The starting design is a 120-residue nanobody that lies across the strands and neighbouring loops of its target, a PLAT domain-containing protein from Synergistaceae, possibly represented here by a single domain. Every structure and outcome below reflects a computed picture of the interface rather than an experiment.

Target: MILEKDLIFCEGKELSGGDAATDVIDLVKGGDAIGDEMYFVGVCSAAGAGGTSAVFSLETSDASDFSTKKALYRSDEVTLAELTAGKKLFAVRVPRGCKRYLRGYIDVTGTFTAGKVDMFLVEGDHHSYEDL

Starting nanobody: QVQLQESGGGLVQAGGSLRLSCAASGSTSSIFLDGWYRQAPGKQRELLASITSRGKTYYADSVKDRFTISRDNAKNTVYLQINSLKPEDTAVYYCNSFVLSSEYGPHDYWGQGTQVTVSS

Numbering runs sequentially along each chain, with no antibody scheme. From CDR1, F32 rests on the target's V41, V43, F120 and V122. In CDR2, Y58 lies against target V43, S45 and G86 and hydrogen-bonds to D118, while K56 forms salt bridges with E11 and D118. CDR3 sets L100 against target Y39 and V122, F98 against K88 and A91, and D108 opposite the charge of K88. Each new design makes its swaps in the nanobody and is compared with the template, the best design so far.

What happens when CDR3 takes the swap S101A?

Result: The design outperforms the template in silico and replaces it. Serine only grazes the target's Y39 and D125, whereas alanine settles against Y39 and G124. The neighbouring L100 gains a backbone hydrogen bond to Y39 and contact with V41 and G124, although S102 leaves target E37. The small nonpolar side chain may help this version of the loop sit closer.

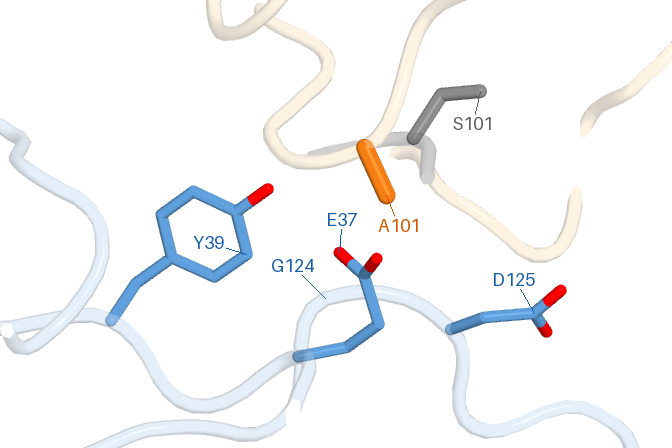
S101A is shown with the old side chain in gray, the new one in orange, and target E37, Y39, G124 and D125 in blue. Each close-up shows one of several predicted models, with close polar atoms joined by dashes; a bond that most other predictions lack is treated as absent in the text.

How do I31W, L33M and L100E fare together?

Result: They are predicted to be strongly deleterious. Position 31 makes no lasting contact either way, and M33 reaches target V43. E100 gives up leucine's contacts with Y39, V41 and G124 and sits near the like charge of E37. The nanobody shifts, and F32 loses V41, V43 and F120. Charge repulsion is a plausible contributor, though the swaps cannot be separated.

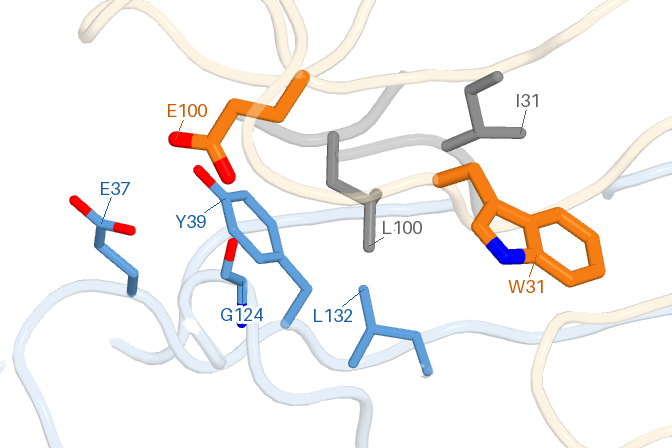
L100E and I31W are shown with target E37, Y39, G124 and L132, the old binder overlaid on the new pose.

What about I31V, F32V, Y59F and F98D?

Result: This design underperforms badly in silico. V32 touches target V41 and A91 but lacks phenylalanine's reach to V43, F120 and V122. D98 forms a salt bridge with K88 and loses A91, while contacts at 31 and 59 hardly change. The binder moves, and the new ion pair probably cannot repay the lost hydrophobic contact.

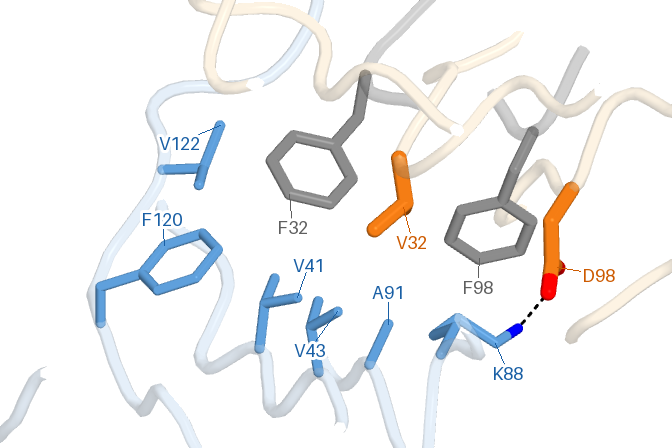
F32V and F98D are shown with target V41, V43, K88, A91, F120 and V122.

What does Y58T do on its own in CDR2?

Result: A large loss is predicted. Tyrosine spans the target's V43, S45 and G86 and hydrogen-bonds to D118, but threonine touches only A85 and G86. It still has a hydroxyl, apparently on too short a side chain to reach the aspartate.

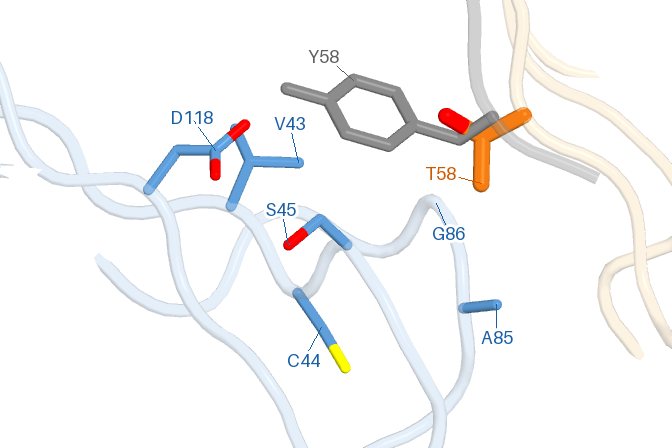
Y58T is shown with target V43, C44, S45, A85, G86 and D118.

Where do K56R, F98E, A101S and Y104S take the design?

Result: It underperforms the template in silico. R56 preserves the salt bridges to target E11 and D118, and E98 pairs with K88 but loses A91. S101 makes a backbone hydrogen bond to Y39, and position 104 stays out of contact. The nanobody repositions, drawing F32 off V43, F120 and V122, which may outweigh the polar gains.

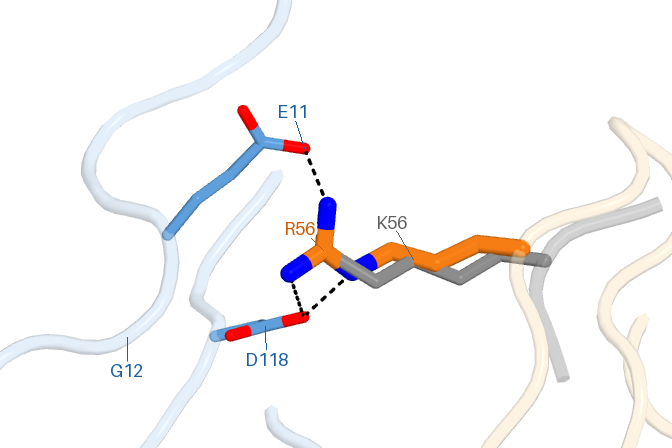
K56R is shown with target E11, G12 and D118.

Suppose the swaps are S29M, F98D and L100N?

Result: The combination is predicted to be highly deleterious. M29 loses serine's hydrogen bond to target D125, and N100 keeps none of leucine's contacts. D98 again pairs with K88, and again the binder moves and F32 leaves V43 and F120. Several anchors go at once, so no single swap can take the blame.

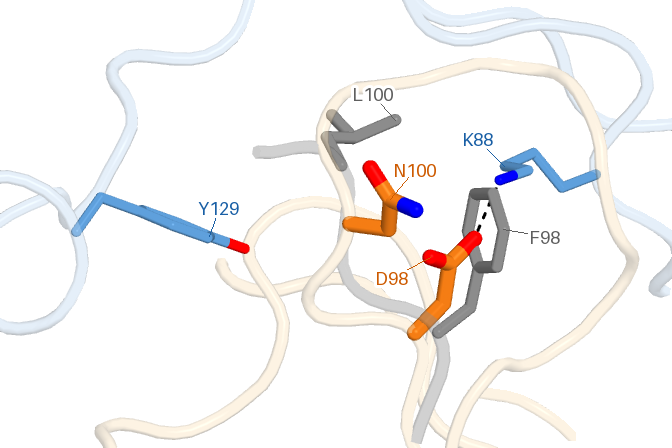
L100N and F98D are shown with target K88 and Y129, the old binder overlaid on the new pose.

How does the interface respond to S29R, S50Y, Y59R and A101E?

Result: In silico, this design underperforms. R29 finds a salt bridge with target E37, and Y50 trades serine's hydrogen bond to the G86 backbone for contacts with V43 and D118. Neither R59 nor E101 holds on to the target. In the altered placement F32 loses V43 and F120, so the new contacts seem to come at the expense of the central ones.

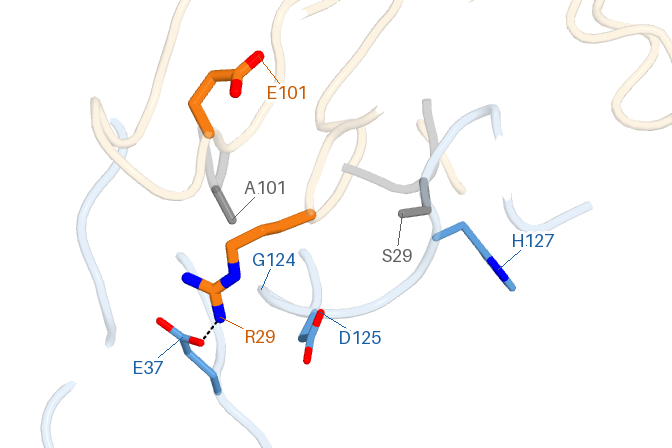
S29R and A101E are shown with target E37, G124, D125 and H127, the old binder overlaid on the new pose.

And S50L alone?

Result: It is predicted to be strongly deleterious. Leucine cannot make serine's side-chain hydrogen bond to the backbone of target G86 and merely brushes that residue. The nanobody shifts, with F32 losing V43 and L100 losing G124. Since tyrosine also drops this bond, the spot seems suited to a small polar side chain.

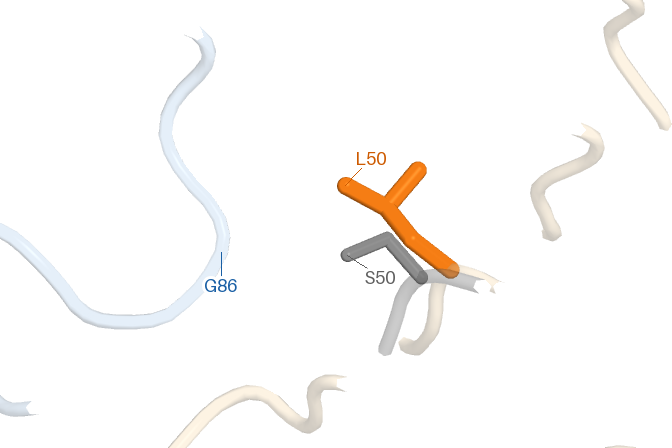
S50L is shown with target G86.

What follows from F32W, V99T and S102R?

Result: This design outperforms in silico and becomes the template. W32 keeps target V41 and V43 and adds K88, giving up F120 and V122. R102 reaches E37 and H126, forming a salt bridge with E37 where serine had no steady contact. Position 99 remains uninvolved. As the binder resettles, L100 loses V41, G124 and its bond to Y39 but regains a backbone hydrogen bond with D125. A large ring on the valines and a positive charge by an acidic loop both make sense, though neither is tested alone.

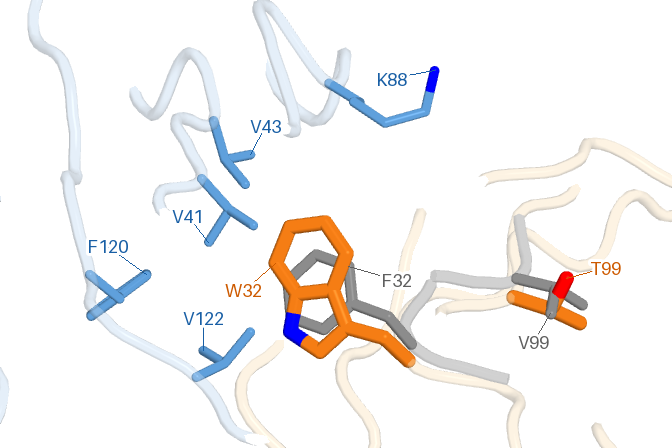
F32W and V99T are shown with target V41, V43, K88, F120 and V122.

What is the effect of S27D, Y58H and D108I?

Result: The design underperforms by a wide margin in silico. No reliable placement emerges, so new contacts cannot be read. The swaps remove the tyrosine that bonds to target D118 and the aspartate that pairs with K88, and they add an acid where S27 skims target D131. Any of these could contribute.

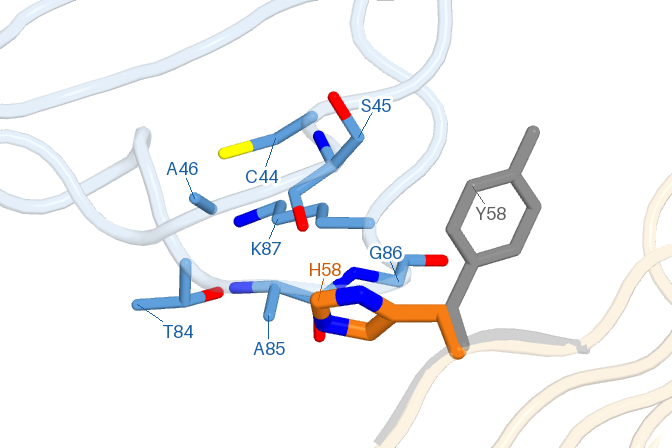
Y58H is shown with target S45, A85, G86 and K87, the variant overlaid on the earlier design's pose.

How does L33Y play out in CDR1?

Result: The swap is predicted to be deleterious. Leucine only skims target G86 and K88, whereas tyrosine hydrogen-bonds to the G86 backbone and leans on K88. The binder shifts, W32 gains F120, and S50 loses its close fit against G86. These contacts do not clearly explain the decline.

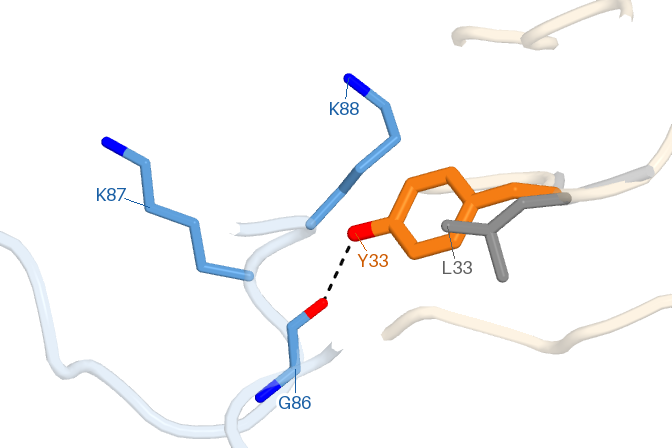
L33Y is shown with target G86, K87 and K88.

What comes of Y58F, Y59F, F98P and R102A?

Result: A severe drop in silico. The nanobody adopts a different binding arrangement, with F58 on target V55, R74 and D107, P98 grazing Y73 and R74, A102 on V92 and R93, and F59 out of contact. The hydroxyl for D118, the ring against K88 and the charge for E37 all disappear together, perhaps leaving too little to specify the original site.

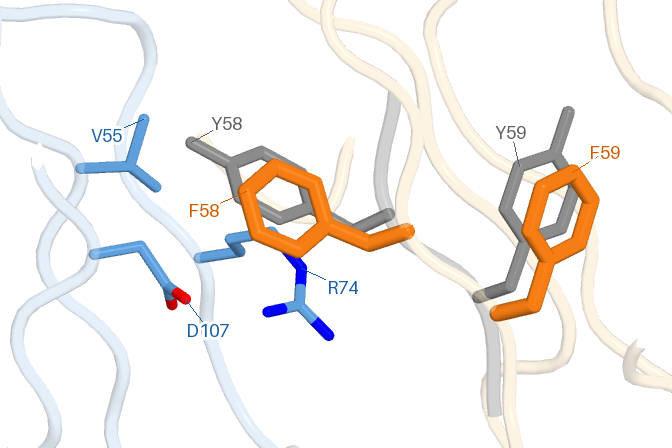
Y58F and Y59F are shown with target V55, R74 and D107, the old binder overlaid on the new pose.

What does the single swap K56V bring?

Result: It is predicted to be very deleterious. Lysine bridges the target's E11 and D118, while the short, uncharged valine makes no lasting contact. W32 picks up F120 and L100 picks up V122, yet these gains apparently fall well short of replacing the salt bridges.

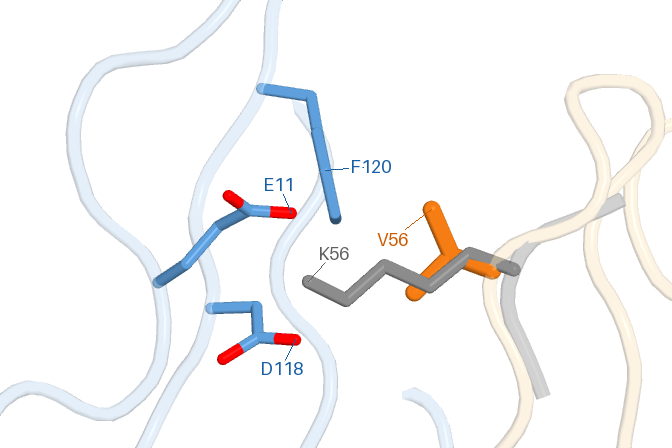
K56V is shown with target E11, D118 and F120.

What about S27R, at the start of CDR1?

Result: The design underperforms the template in silico. Serine hardly reaches target D131, whereas arginine lies against D125 and H127 and binds D125 through a salt bridge and a hydrogen bond to its backbone. The contacts look favorable and leave the outcome unexplained: an added salt bridge does not guarantee a better prediction.

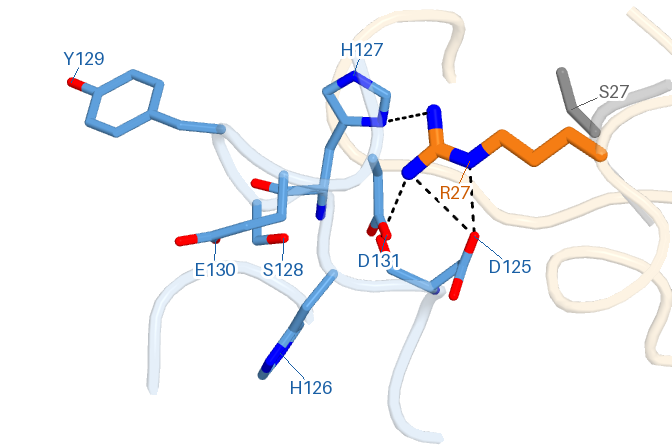
S27R is shown with the target stretch from D125 to D131.

How do R54Q, F98L, A101S and H107S combine?

Result: They are predicted to be beneficial, and all carry forward into the template. R54 by now only brushes target L3 and E4, while Q54 rests against K5 and D6. L98 keeps K88 but loses A91, S101 makes a backbone hydrogen bond to Y39, and position 107 stays out of contact. W32 leaves K88, gains F120 and hydrogen-bonds to D6. Closer engagement of the target's N-terminal loop may be the advantage, though no swap is isolated. The return of S101 suggests that alanine's earlier benefit depends on its surroundings.

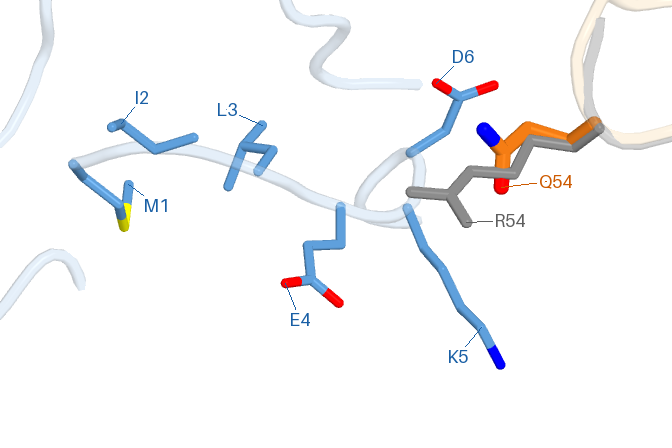
R54Q is shown with the target stretch from M1 to D6.

What happens with L100N by itself?

Result: A steep decline is predicted, and the complex can no longer be modelled with confidence. In the template, leucine lies against target Y39 and V122 while its backbone pairs with that of D125. Asparagine is similar in size but polar, which suggests that this spot needs a hydrophobic side chain, consistent with the earlier N100 and E100 designs.

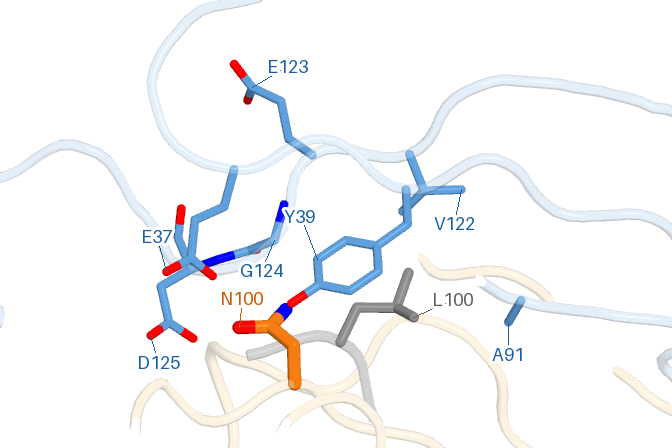
L100N is shown with target E37, Y39, V122, G124 and D125.

Where do Q54R, K56R, Y58I and R102S lead?

Result: The design underperforms heavily in silico. R54 leaves target K5 and D6 for I8, F120 and a salt bridge with E11, while R56 keeps a salt bridge only to D118. I58 retains V43, S45 and G86 but loses D118. S102 hydrogen-bonds to E37 without the charge pairing. The binder moves and W32 loses D6 and V43, so the cost is probably shared.

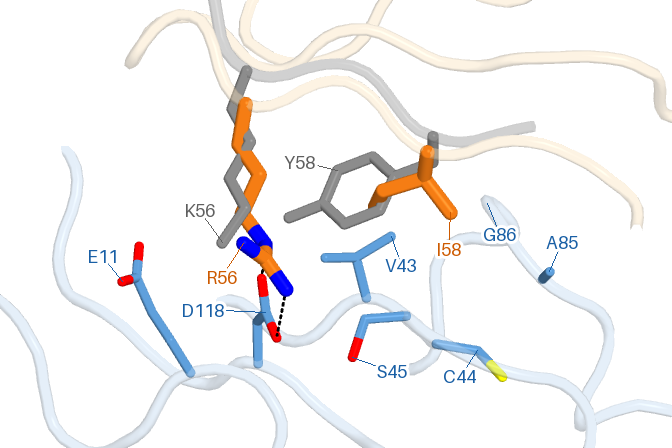
Y58I and K56R are shown with target E11, V43, S45, A85, G86 and D118.

And how does Y58H fare alone?

Result: It is predicted to be strongly deleterious. Histidine keeps the hydrogen bond to target D118 and still touches S45 and G86, but it loses V43 and the close fit against D118. W32 also loses D6 and V122. The hydrogen bond alone seems insufficient, and tyrosine probably suits this site because it supplies both that bond and a broad ring.

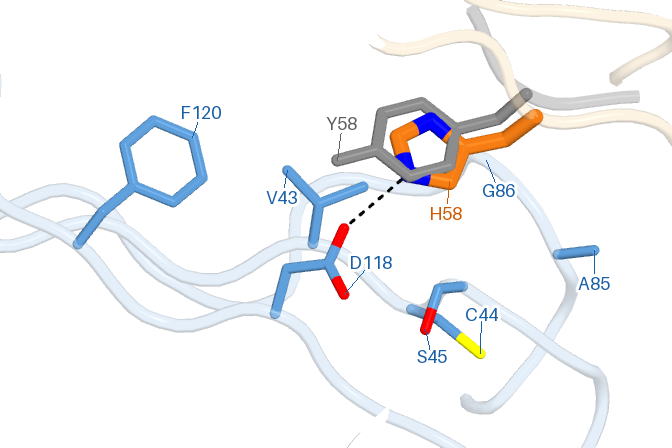
Y58H is shown with target V43, S45, G86, D118 and F120.

The best design overall is the template made by R54Q, F98L, A101S and H107S. It far outperforms the starting nanobody in silico, with a confidently predicted interface. Its net swaps are F32W, R54Q, F98L, V99T, S102R and H107S.

Final nanobody: QVQLQESGGGLVQAGGSLRLSCAASGSTSSIWLDGWYRQAPGKQRELLASITSQGKTYYADSVKDRFTISRDNAKNTVYLQINSLKPEDTAVYYCNSLTLSREYGPSDYWGQGTQVTVSS

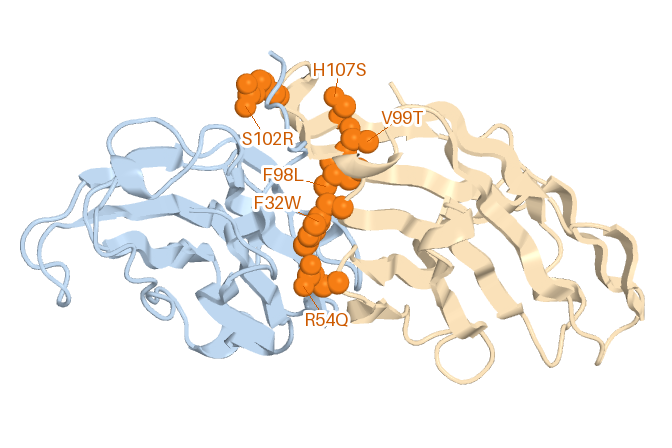
The whole final complex is shown with the target in pale blue, the binder in pale orange, and side chains that differ from the start as orange spheres.

For this target, the predictions favor a hydrophobic centre ringed by well-placed polar contacts. The single swaps make the clearest case for the binder's Y58 across target V43 and D118, a positive K56 between E11 and D118, a hydrophobic L100 against Y39 and V122, and a small S50 bonded to the G86 backbone. With support only from combined swaps, they also favor a large aromatic at binder position 32 over target V41, V43, F120 and V122, glutamine at 54 beside K5 and D6, arginine at 102 facing E37, and leucine or phenylalanine at 98 against K88, the lysine that also pairs with the binder's D108.

The predictions argue against replacing Y58, removing the charge at 56, making 100 polar or enlarging 50. Acids at 98 appear only in designs that underperform, despite pairing with K88, and new bonds from R27 or Y33 bring no benefit. Above all, they disfavor gaining contacts at the edge while the aromatic at 32 slides off its hydrophobic patch.